The target was a CsgD-family DNA-binding transcriptional regulator from Aureimonas jatrophae.

Target sequence (possibly a single domain): MQESQRRSEVELPTVEDMRTAWGMTPAESRLAVLMLKPMSLQDASRHLGISIETARTHLKALFAKTQTNRQAELVIRLLATARQ

Starting nanobody, numbered sequentially along the chain: QVQLVETGGGLVQAGGSLRLSCAASGRSASNLNMAWFRQAPGTEREFVALILYSGTTLYADSVKGRFVISRDNDKNMAYLQMNSLKSEDTAIYYCGAIKDPNNIYYFLRGKYDYWGQGTQVTVSS

In silico complex, binder last:
Amino acid sequence: MQESQRRSEVELPTVEDMRTAWGMTPAESRLAVLMLKPMSLQDASRHLGISIETARTHLKALFAKTQTNRQAELVIRLLATARQ
Amino acid sequence: QVQLVETGGGLVQAGGSLRLSCAASGRSASNLNMAWFRQAPGTEREFVALILYSGTTLYADSVKGRFVISRDNDKNMAYLQMNSLKSEDTAIYYCGAIKDPNNIYYFLRGKYDYWGQGTQVTVSS
Repeated sequence: MQESQRRSEVELPTVEDMRTAWGMTPAESRLAVLMLKPMSLQDASRHLGISIETARTHLKALFAKTQTNRQAELVIRLLATARQ
Repeated sequence: QVQLVETGGGLVQAGGSLRLSCAASGRSASNLNMAWFRQAPGTEREFVALILYSGTTLYADSVKGRFVISRDNDKNMAYLQMNSLKSEDTAIYYCGAIKDPNNIYYFLRGKYDYWGQGTQVTVSS
């Protein structure tokens, strides 16, 4: 029993909450949404129609804006974005 | 291998506080990401809180503002300070741990590499 086990779950922030909280560009926010899903950066780049190099550039910017340097830290910080 | 032992459960009045501890031991007990889950009778185990080795935290909405997770990396300990307890917080509380940060979705779904045996928390009204 897995994917439906979310009664008292973490409420996901909206794209707008994340953009406002962290000062993301639209391109960065599109990547950020996909990083909350169980997909690789390569899969995310294909989904967005961008090169892997462009995806890495966006990811680096997300790290800088969220003050993280690992993907797990980034994802947790995005999930913890408060609805103010 | 890693062993997790929860302590600190017990009976407490509604509105009270309780502090749970999870001790990690064993050959691979360092650098663990740790979390608390809980399960009441007749329900599925649900996420409560997690803390990454770095100290970054995440809370379930139902406990946010009332519970505080913390850790002591030198002692391989995680703690859950539970304040303003309600009867609906009654459950067996389990500590889980995982080393691989790339399994983040599994953190929230309870797919951890290691689990403790649980400690009972009972909140009376």

All structures and effects on binding described here were computed, not measured.

The first mutant, L52W+L108F, came out behind the starting nanobody in the prediction. L52 in CDR2 had rested against target E73 and I76, while L108 in CDR3 only grazed target L79. The mutant could not be placed reliably, so crowding by the larger rings was only a possible explanation. The starting sequence remained the baseline.

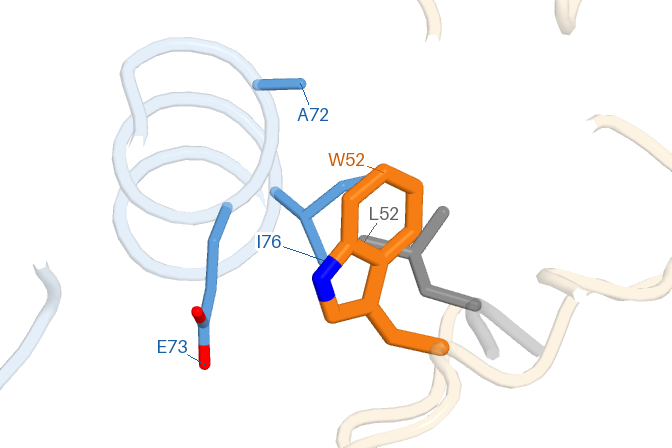
L52W near target A72, E73 and I76, with the old side chain in gray, the new one in orange and target residues in blue. These views use one predicted model apiece and draw its polar contacts as dashes; a bond that most other predictions lack is treated as absent in the text.

L52R+T57S also came out behind and was dropped. It put a long, charged side chain at the leucine's site and trimmed binder T57, which had lightly touched target I76 and A80. Arginine could in principle pair with target E73, but no dependable pose emerged to support this.

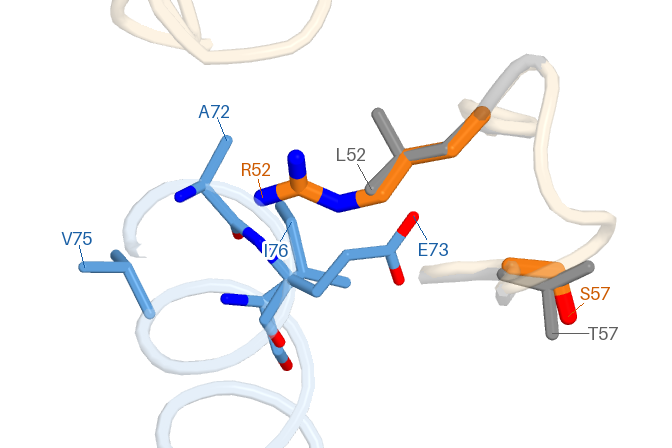
L52R+T57S laid onto the earlier design's pose, with target A72, E73, V75 and I76.

With Y105L+K111N, the prediction was about level and the baseline was kept. The pose shifted, and leucine lay against target K37 and V75 whereas tyrosine had met P38, apparently an even trade. Binder position 111 made no lasting contact in either form.

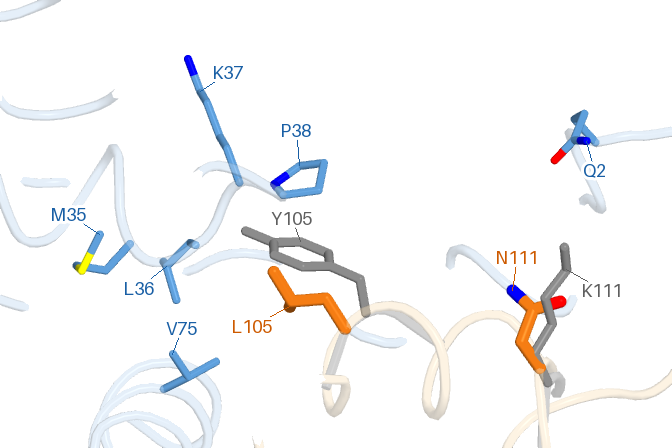
Y105L+K111N with target Q2, M35, L36, K37, P38 and V75.

N102V+Y105M came out ahead in the prediction and became the baseline. In a shifted pose, methionine reached target L36, K37 and V75 as well as P38, suggesting that a flexible, nonpolar chain suited this patch. Binder N102 had lacked a steady partner, whereas V102 touched target S40 and hydrogen-bonded through its backbone to target Q71. Binder N103 also gained a hydrogen bond to the backbone of target K37, although some packing on target A72, I76 and A80 was lost. Neither mutation could be credited alone.

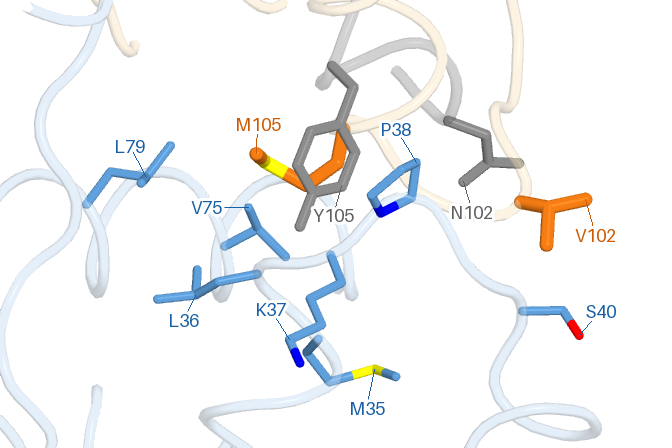
N102V+Y105M with target L36, K37, P38, S40 and V75.

Y106F+R109H moved ahead of that baseline in the prediction and was carried forward. Removing the tyrosine hydroxyl cost a hydrogen bond to the backbone of target P38, but the ring still lay on P38 and M39. Histidine, like arginine, contacted target P38, while binder M105 ceased to do so. These contacts did not explain the gain.

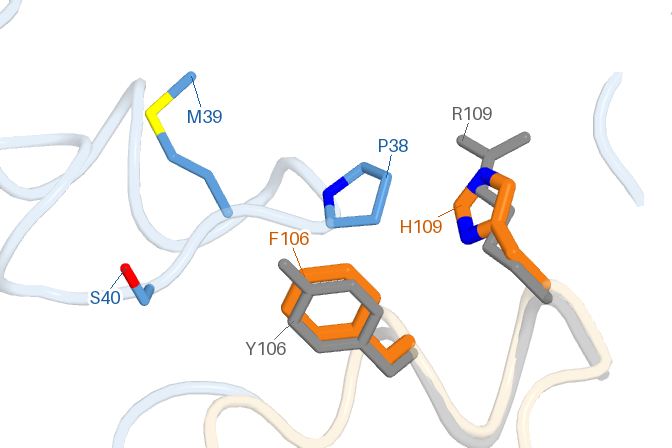
Y106F+R109H beside target P38, M39 and S40.

M105Y+F106L fell far behind in the prediction. Tyrosine met only target P38, giving up methionine's contacts with L36, K37 and V75, and leucine did not keep the phenylalanine's hold on target P38 and M39. As the pose moved, binder N103 lost the hydrogen bonds it had by then formed to the backbone of target M35, K37 and M39. The pair seemed to unseat this stretch of CDR3.

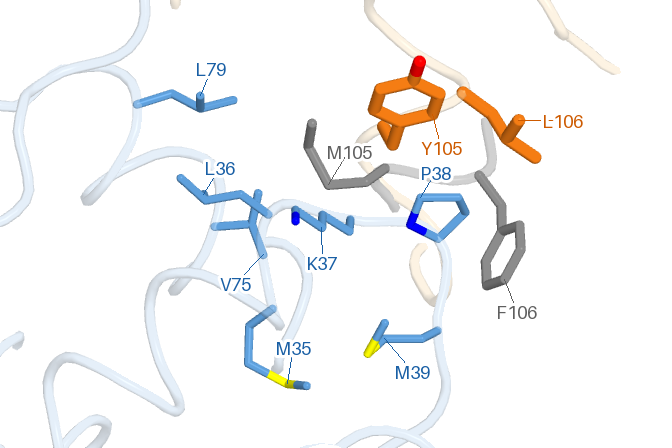
M105Y+F106L with target L36, K37, P38, M39 and V75.

For A29P+Y112A, the prediction put the mutant far ahead, and it became the baseline. Neither position 29 in CDR1 nor 112 in CDR3 steadily contacted the target before or after. Elsewhere, binder D61 and S62 gained contacts with target E9 as binder A60 lost its own, and D61 left the like-charged target E11. Binder M105 took over from L58 against target L79. An indirect effect on loop shape was plausible, but the contacts did not establish a cause.

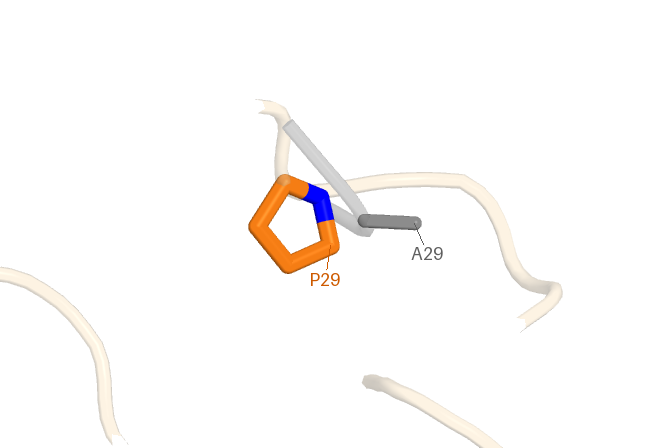
A29P, with the parent binder laid onto the mutant's pose and no target residue near enough to draw.

L52I+N103Y came out far behind in the prediction. Isoleucine preserved the contacts with target A72, E73 and I76. Tyrosine, however, exchanged asparagine's hydrogen bonds to the backbone of target M35, K37 and M39 for packing on P38, and the pose shifted. This was the likelier cause, since a small amide can both donate and accept hydrogen bonds where a bulky ring may not fit.

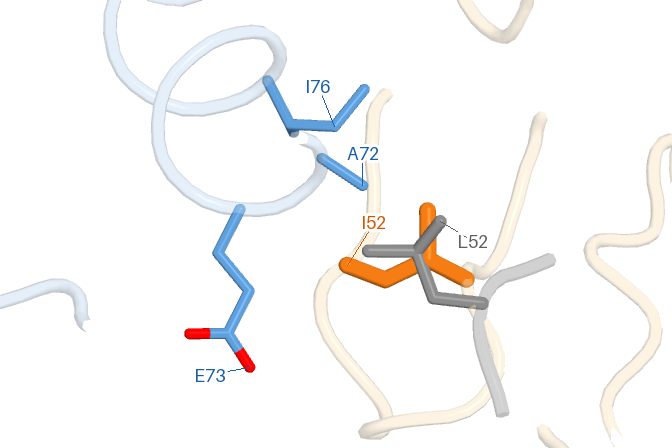
L52I against target A72, E73 and I76.

M105Y+H109R, which restored two starting residues, ended far behind the baseline. Tyrosine lay on target K37 and P38 but missed the nonpolar L36, V75 and L79 that methionine had reached. Arginine formed a salt bridge with target E9 in place of histidine's packing on target R7 and P38. In the altered pose, binder D61 lost its backbone pairing with E9, and the new ion pair evidently did not offset the losses.

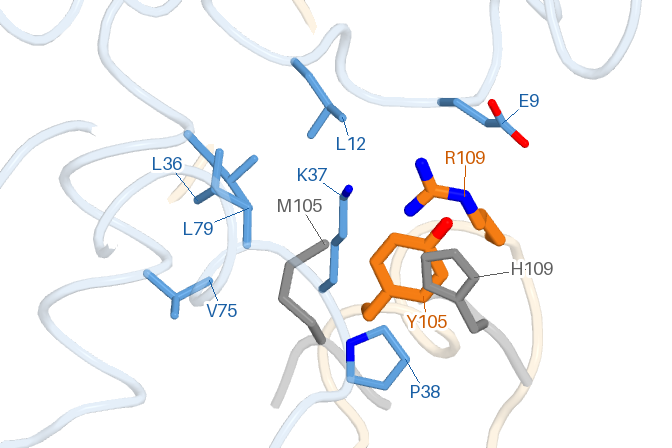
M105Y+H109R with target E9, L36, K37, P38, V75 and L79.

The CDR2 mutant L50F+L58M came out behind in the prediction. Position 50 only brushed target I76 with either side chain, while M58 settled on I76 in place of leucine's faint contacts with target V10 and L79. Binder F47 lost target V10, and binder L52 lost target A72 and E73. Target R83 gained a salt bridge with binder D61 but also lay near the like-charged binder K64. The new contacts may have displaced more useful ones.

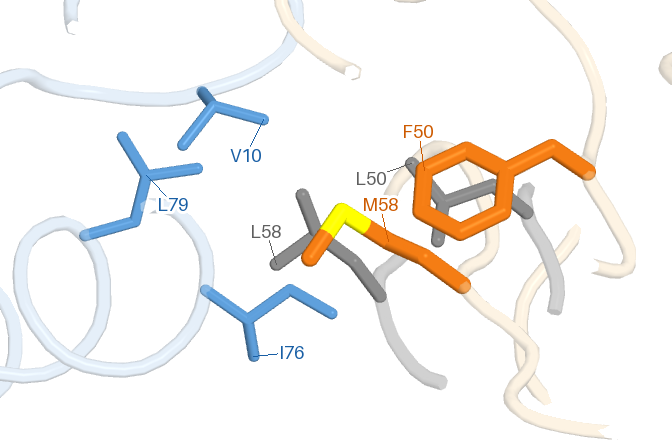
L50F+L58M near target V10, I76 and L79.

With M105F+F106I, the design dropped far behind in the prediction. A rigid ring replaced the methionine that had spanned target L36, K37, V75 and L79, and a branched chain replaced the ring on target P38 and M39. No reliable pose was obtained, though the result agreed with the poor showing of mutants that returned tyrosine to position 105.

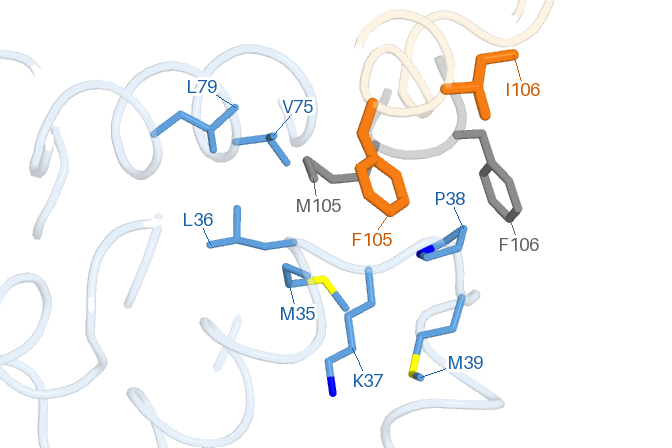
M105F+F106I with target L36, K37, P38, M39, V75 and L79.

P101E+N103Y likewise came out far behind. Proline had scarcely reached target Q71, whereas glutamate made a salt bridge with target R70 and touched A72. Tyrosine lay against target S40 and again forfeited the hydrogen bonds to the target backbone. A second large setback involving N103Y, despite an added charge pair, strengthened the inference that asparagine anchored the loop.

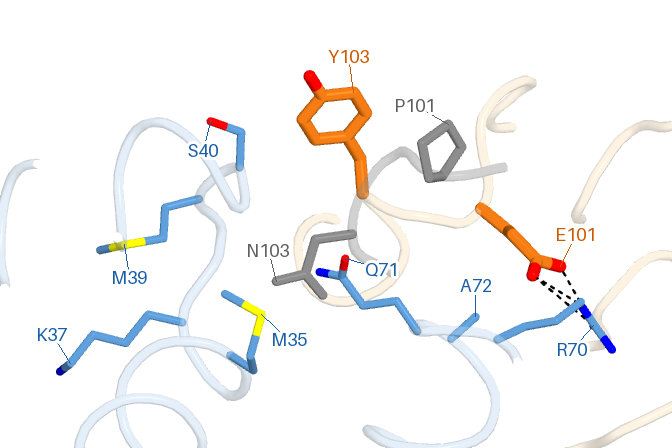
P101E+N103Y with target M35, K37, M39, S40, R70 and A72.

T57V+P101S finished about even with the baseline and was not adopted. Valine lost threonine's marginal contact with target I76, and serine, like proline, only skimmed target Q71. Binder H109 also let go of target R7. Both mutated positions appeared peripheral enough to accept these small side chains.

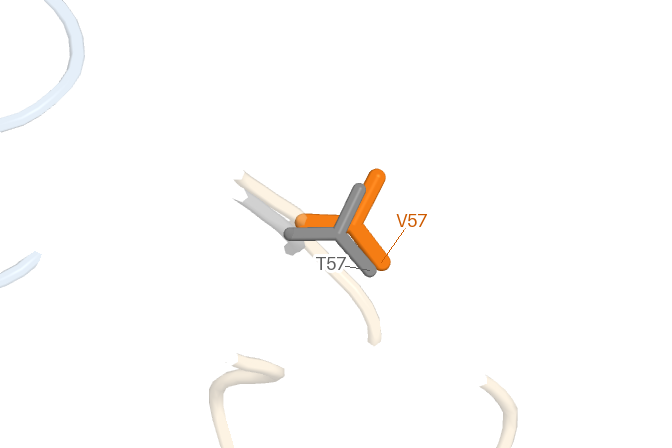
T57V, with no target residue close enough to be shown.

For M105L+H109R, the predicted result lay far behind the baseline. Leucine retained only target V75 from methionine's patch, and arginine found no steady partner in place of target R7 and P38. The pose moved, and binder N103 lost its bonds to target M35 and K37. Nonpolar character without methionine's reach may have been insufficient, although H109R could have shared the blame.

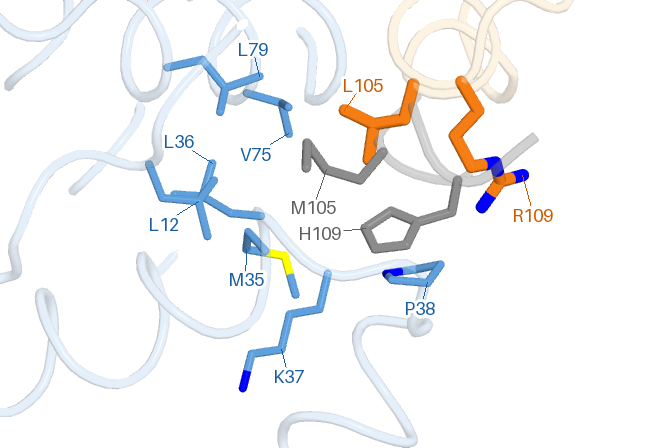
M105L+H109R with target M35, L36, K37, P38, V75 and L79.

P101V+F106V came out roughly level in the prediction, leaving the baseline unchanged. V101 gave up a faint contact with target Q71, and V106 kept target P38 while losing M39. An aromatic ring at binder position 106 therefore seemed dispensable, at least when a nonpolar side chain still covered the target proline.

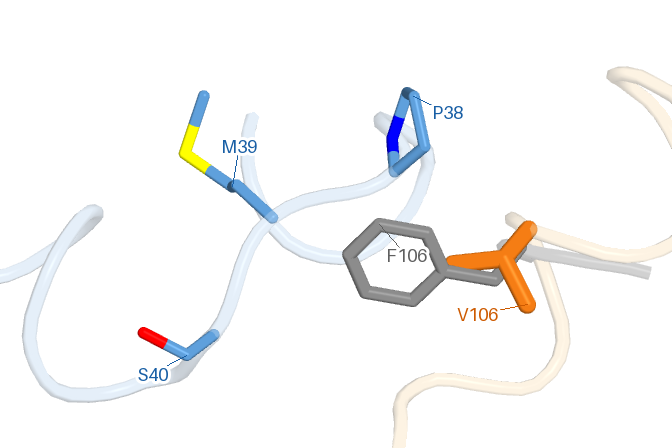
F106V beside target P38, M39 and S40.

N103F+F106I landed far behind in the prediction. Both new side chains rested on target P38, but the hydrogen bonds from position 103 and the contact of position 106 with target M39 were gone. Binder I104 also lost target A72 and V75. Because the similar valine had been tolerated at 106, removal of the asparagine was the more probable cause.

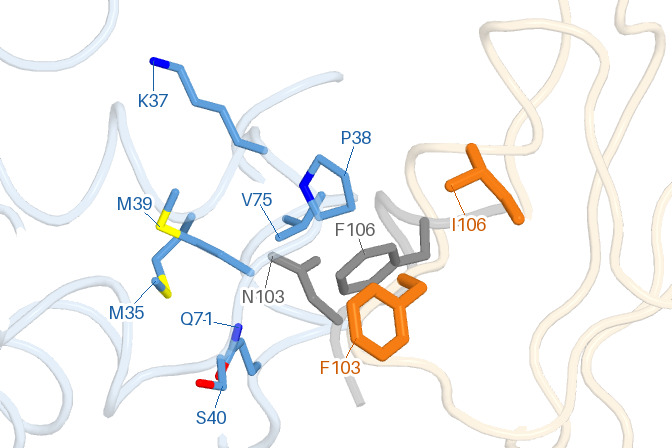
N103F+F106I with target M35, K37, P38, M39 and V75.

D100S+F106S also came out far behind. Binder D100 had only grazed target R70 and A72, and S100 made no stable contact. S106 hardly reached target P38 and lost M39, while the shifted pose broke the bonds from binder N103 to target M35 and K37. Serine may have been too small and polar at 106, or D100 may have helped shape CDR3; the two effects were not separated.

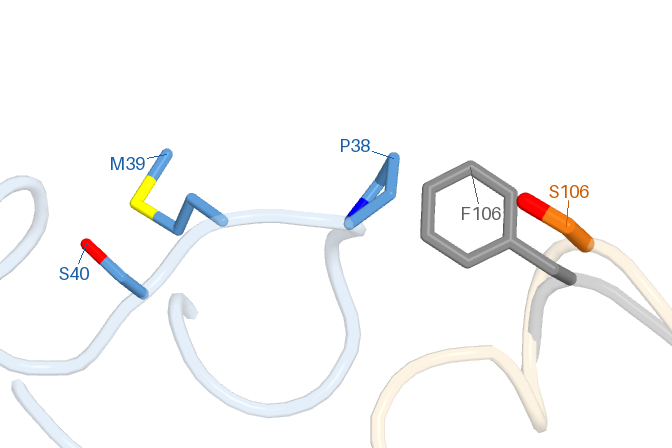
F106S near target P38, M39 and S40.

I104M+M105W left the design far behind in the prediction. Isoleucine had covered A72, V75 and I76 on a target helix, whereas methionine kept only I76. Tryptophan lay on target L36, K37 and P38 but lost V75 and L79. The pose changed, and binder D61 parted from target E9. Both replacements appeared to fit the helix less well despite remaining hydrophobic.

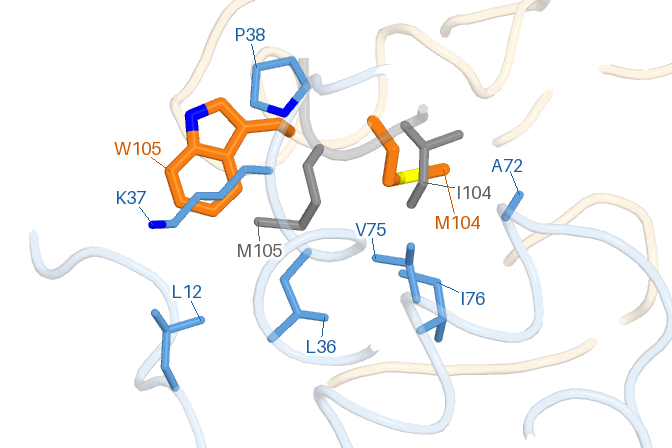
I104M+M105W with target L36, K37, P38, A72, V75 and I76.

The best design overall carried A29P+N102V+Y105M+Y106F+R109H+Y112A. It came out far ahead of the starting nanobody in the prediction, with a confidently modelled interface.

Final sequence: QVQLVETGGGLVQAGGSLRLSCAASGRSPSNLNMAWFRQAPGTEREFVALILYSGTTLYADSVKGRFVISRDNDKNMAYLQMNSLKSEDTAIYYCGAIKDPVNIMFFLHGKADYWGQGTQVTVSS

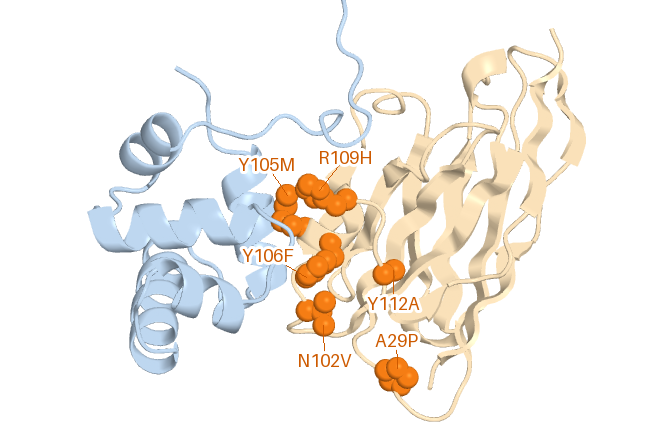
The whole final complex, with the target in pale blue, the binder in pale orange and side chains that differ from the start as orange spheres.

Taken together, the predictions favored a CDR3 that combined a small polar anchor with closely fitted nonpolar side chains. Binder N103 hydrogen-bonded to the backbone of target M35, K37 and M39. Beside it, the branched I104 covered target A72, V75 and I76, and the flexible M105 spanned target L36, K37, V75 and L79. Binder position 106 suited a side chain able to cover target P38, with phenylalanine or valine serving, and binder H109 lay against target R7 and P38. A29P+Y112A was favored as a pair without steadily touching the target.

Outside CDR3, binder L52 supplied aliphatic packing on target A72, E73 and I76, and the small polar S54 and T56 hydrogen-bonded to target E73. Framework F47 joined binder L108 on target V10, while framework D61 and S62 held target E9.

Because mutations came in pairs, preferences at single positions remained inferences. The predictions argued against aromatic residues at binder position 103, a ring or leucine in place of M105, tryptophan or arginine at 52, and the pairs L50F+L58M and D100S+F106S. They did not favor new salt bridges when these came with the loss of the N103 hydrogen bonds or of established nonpolar packing.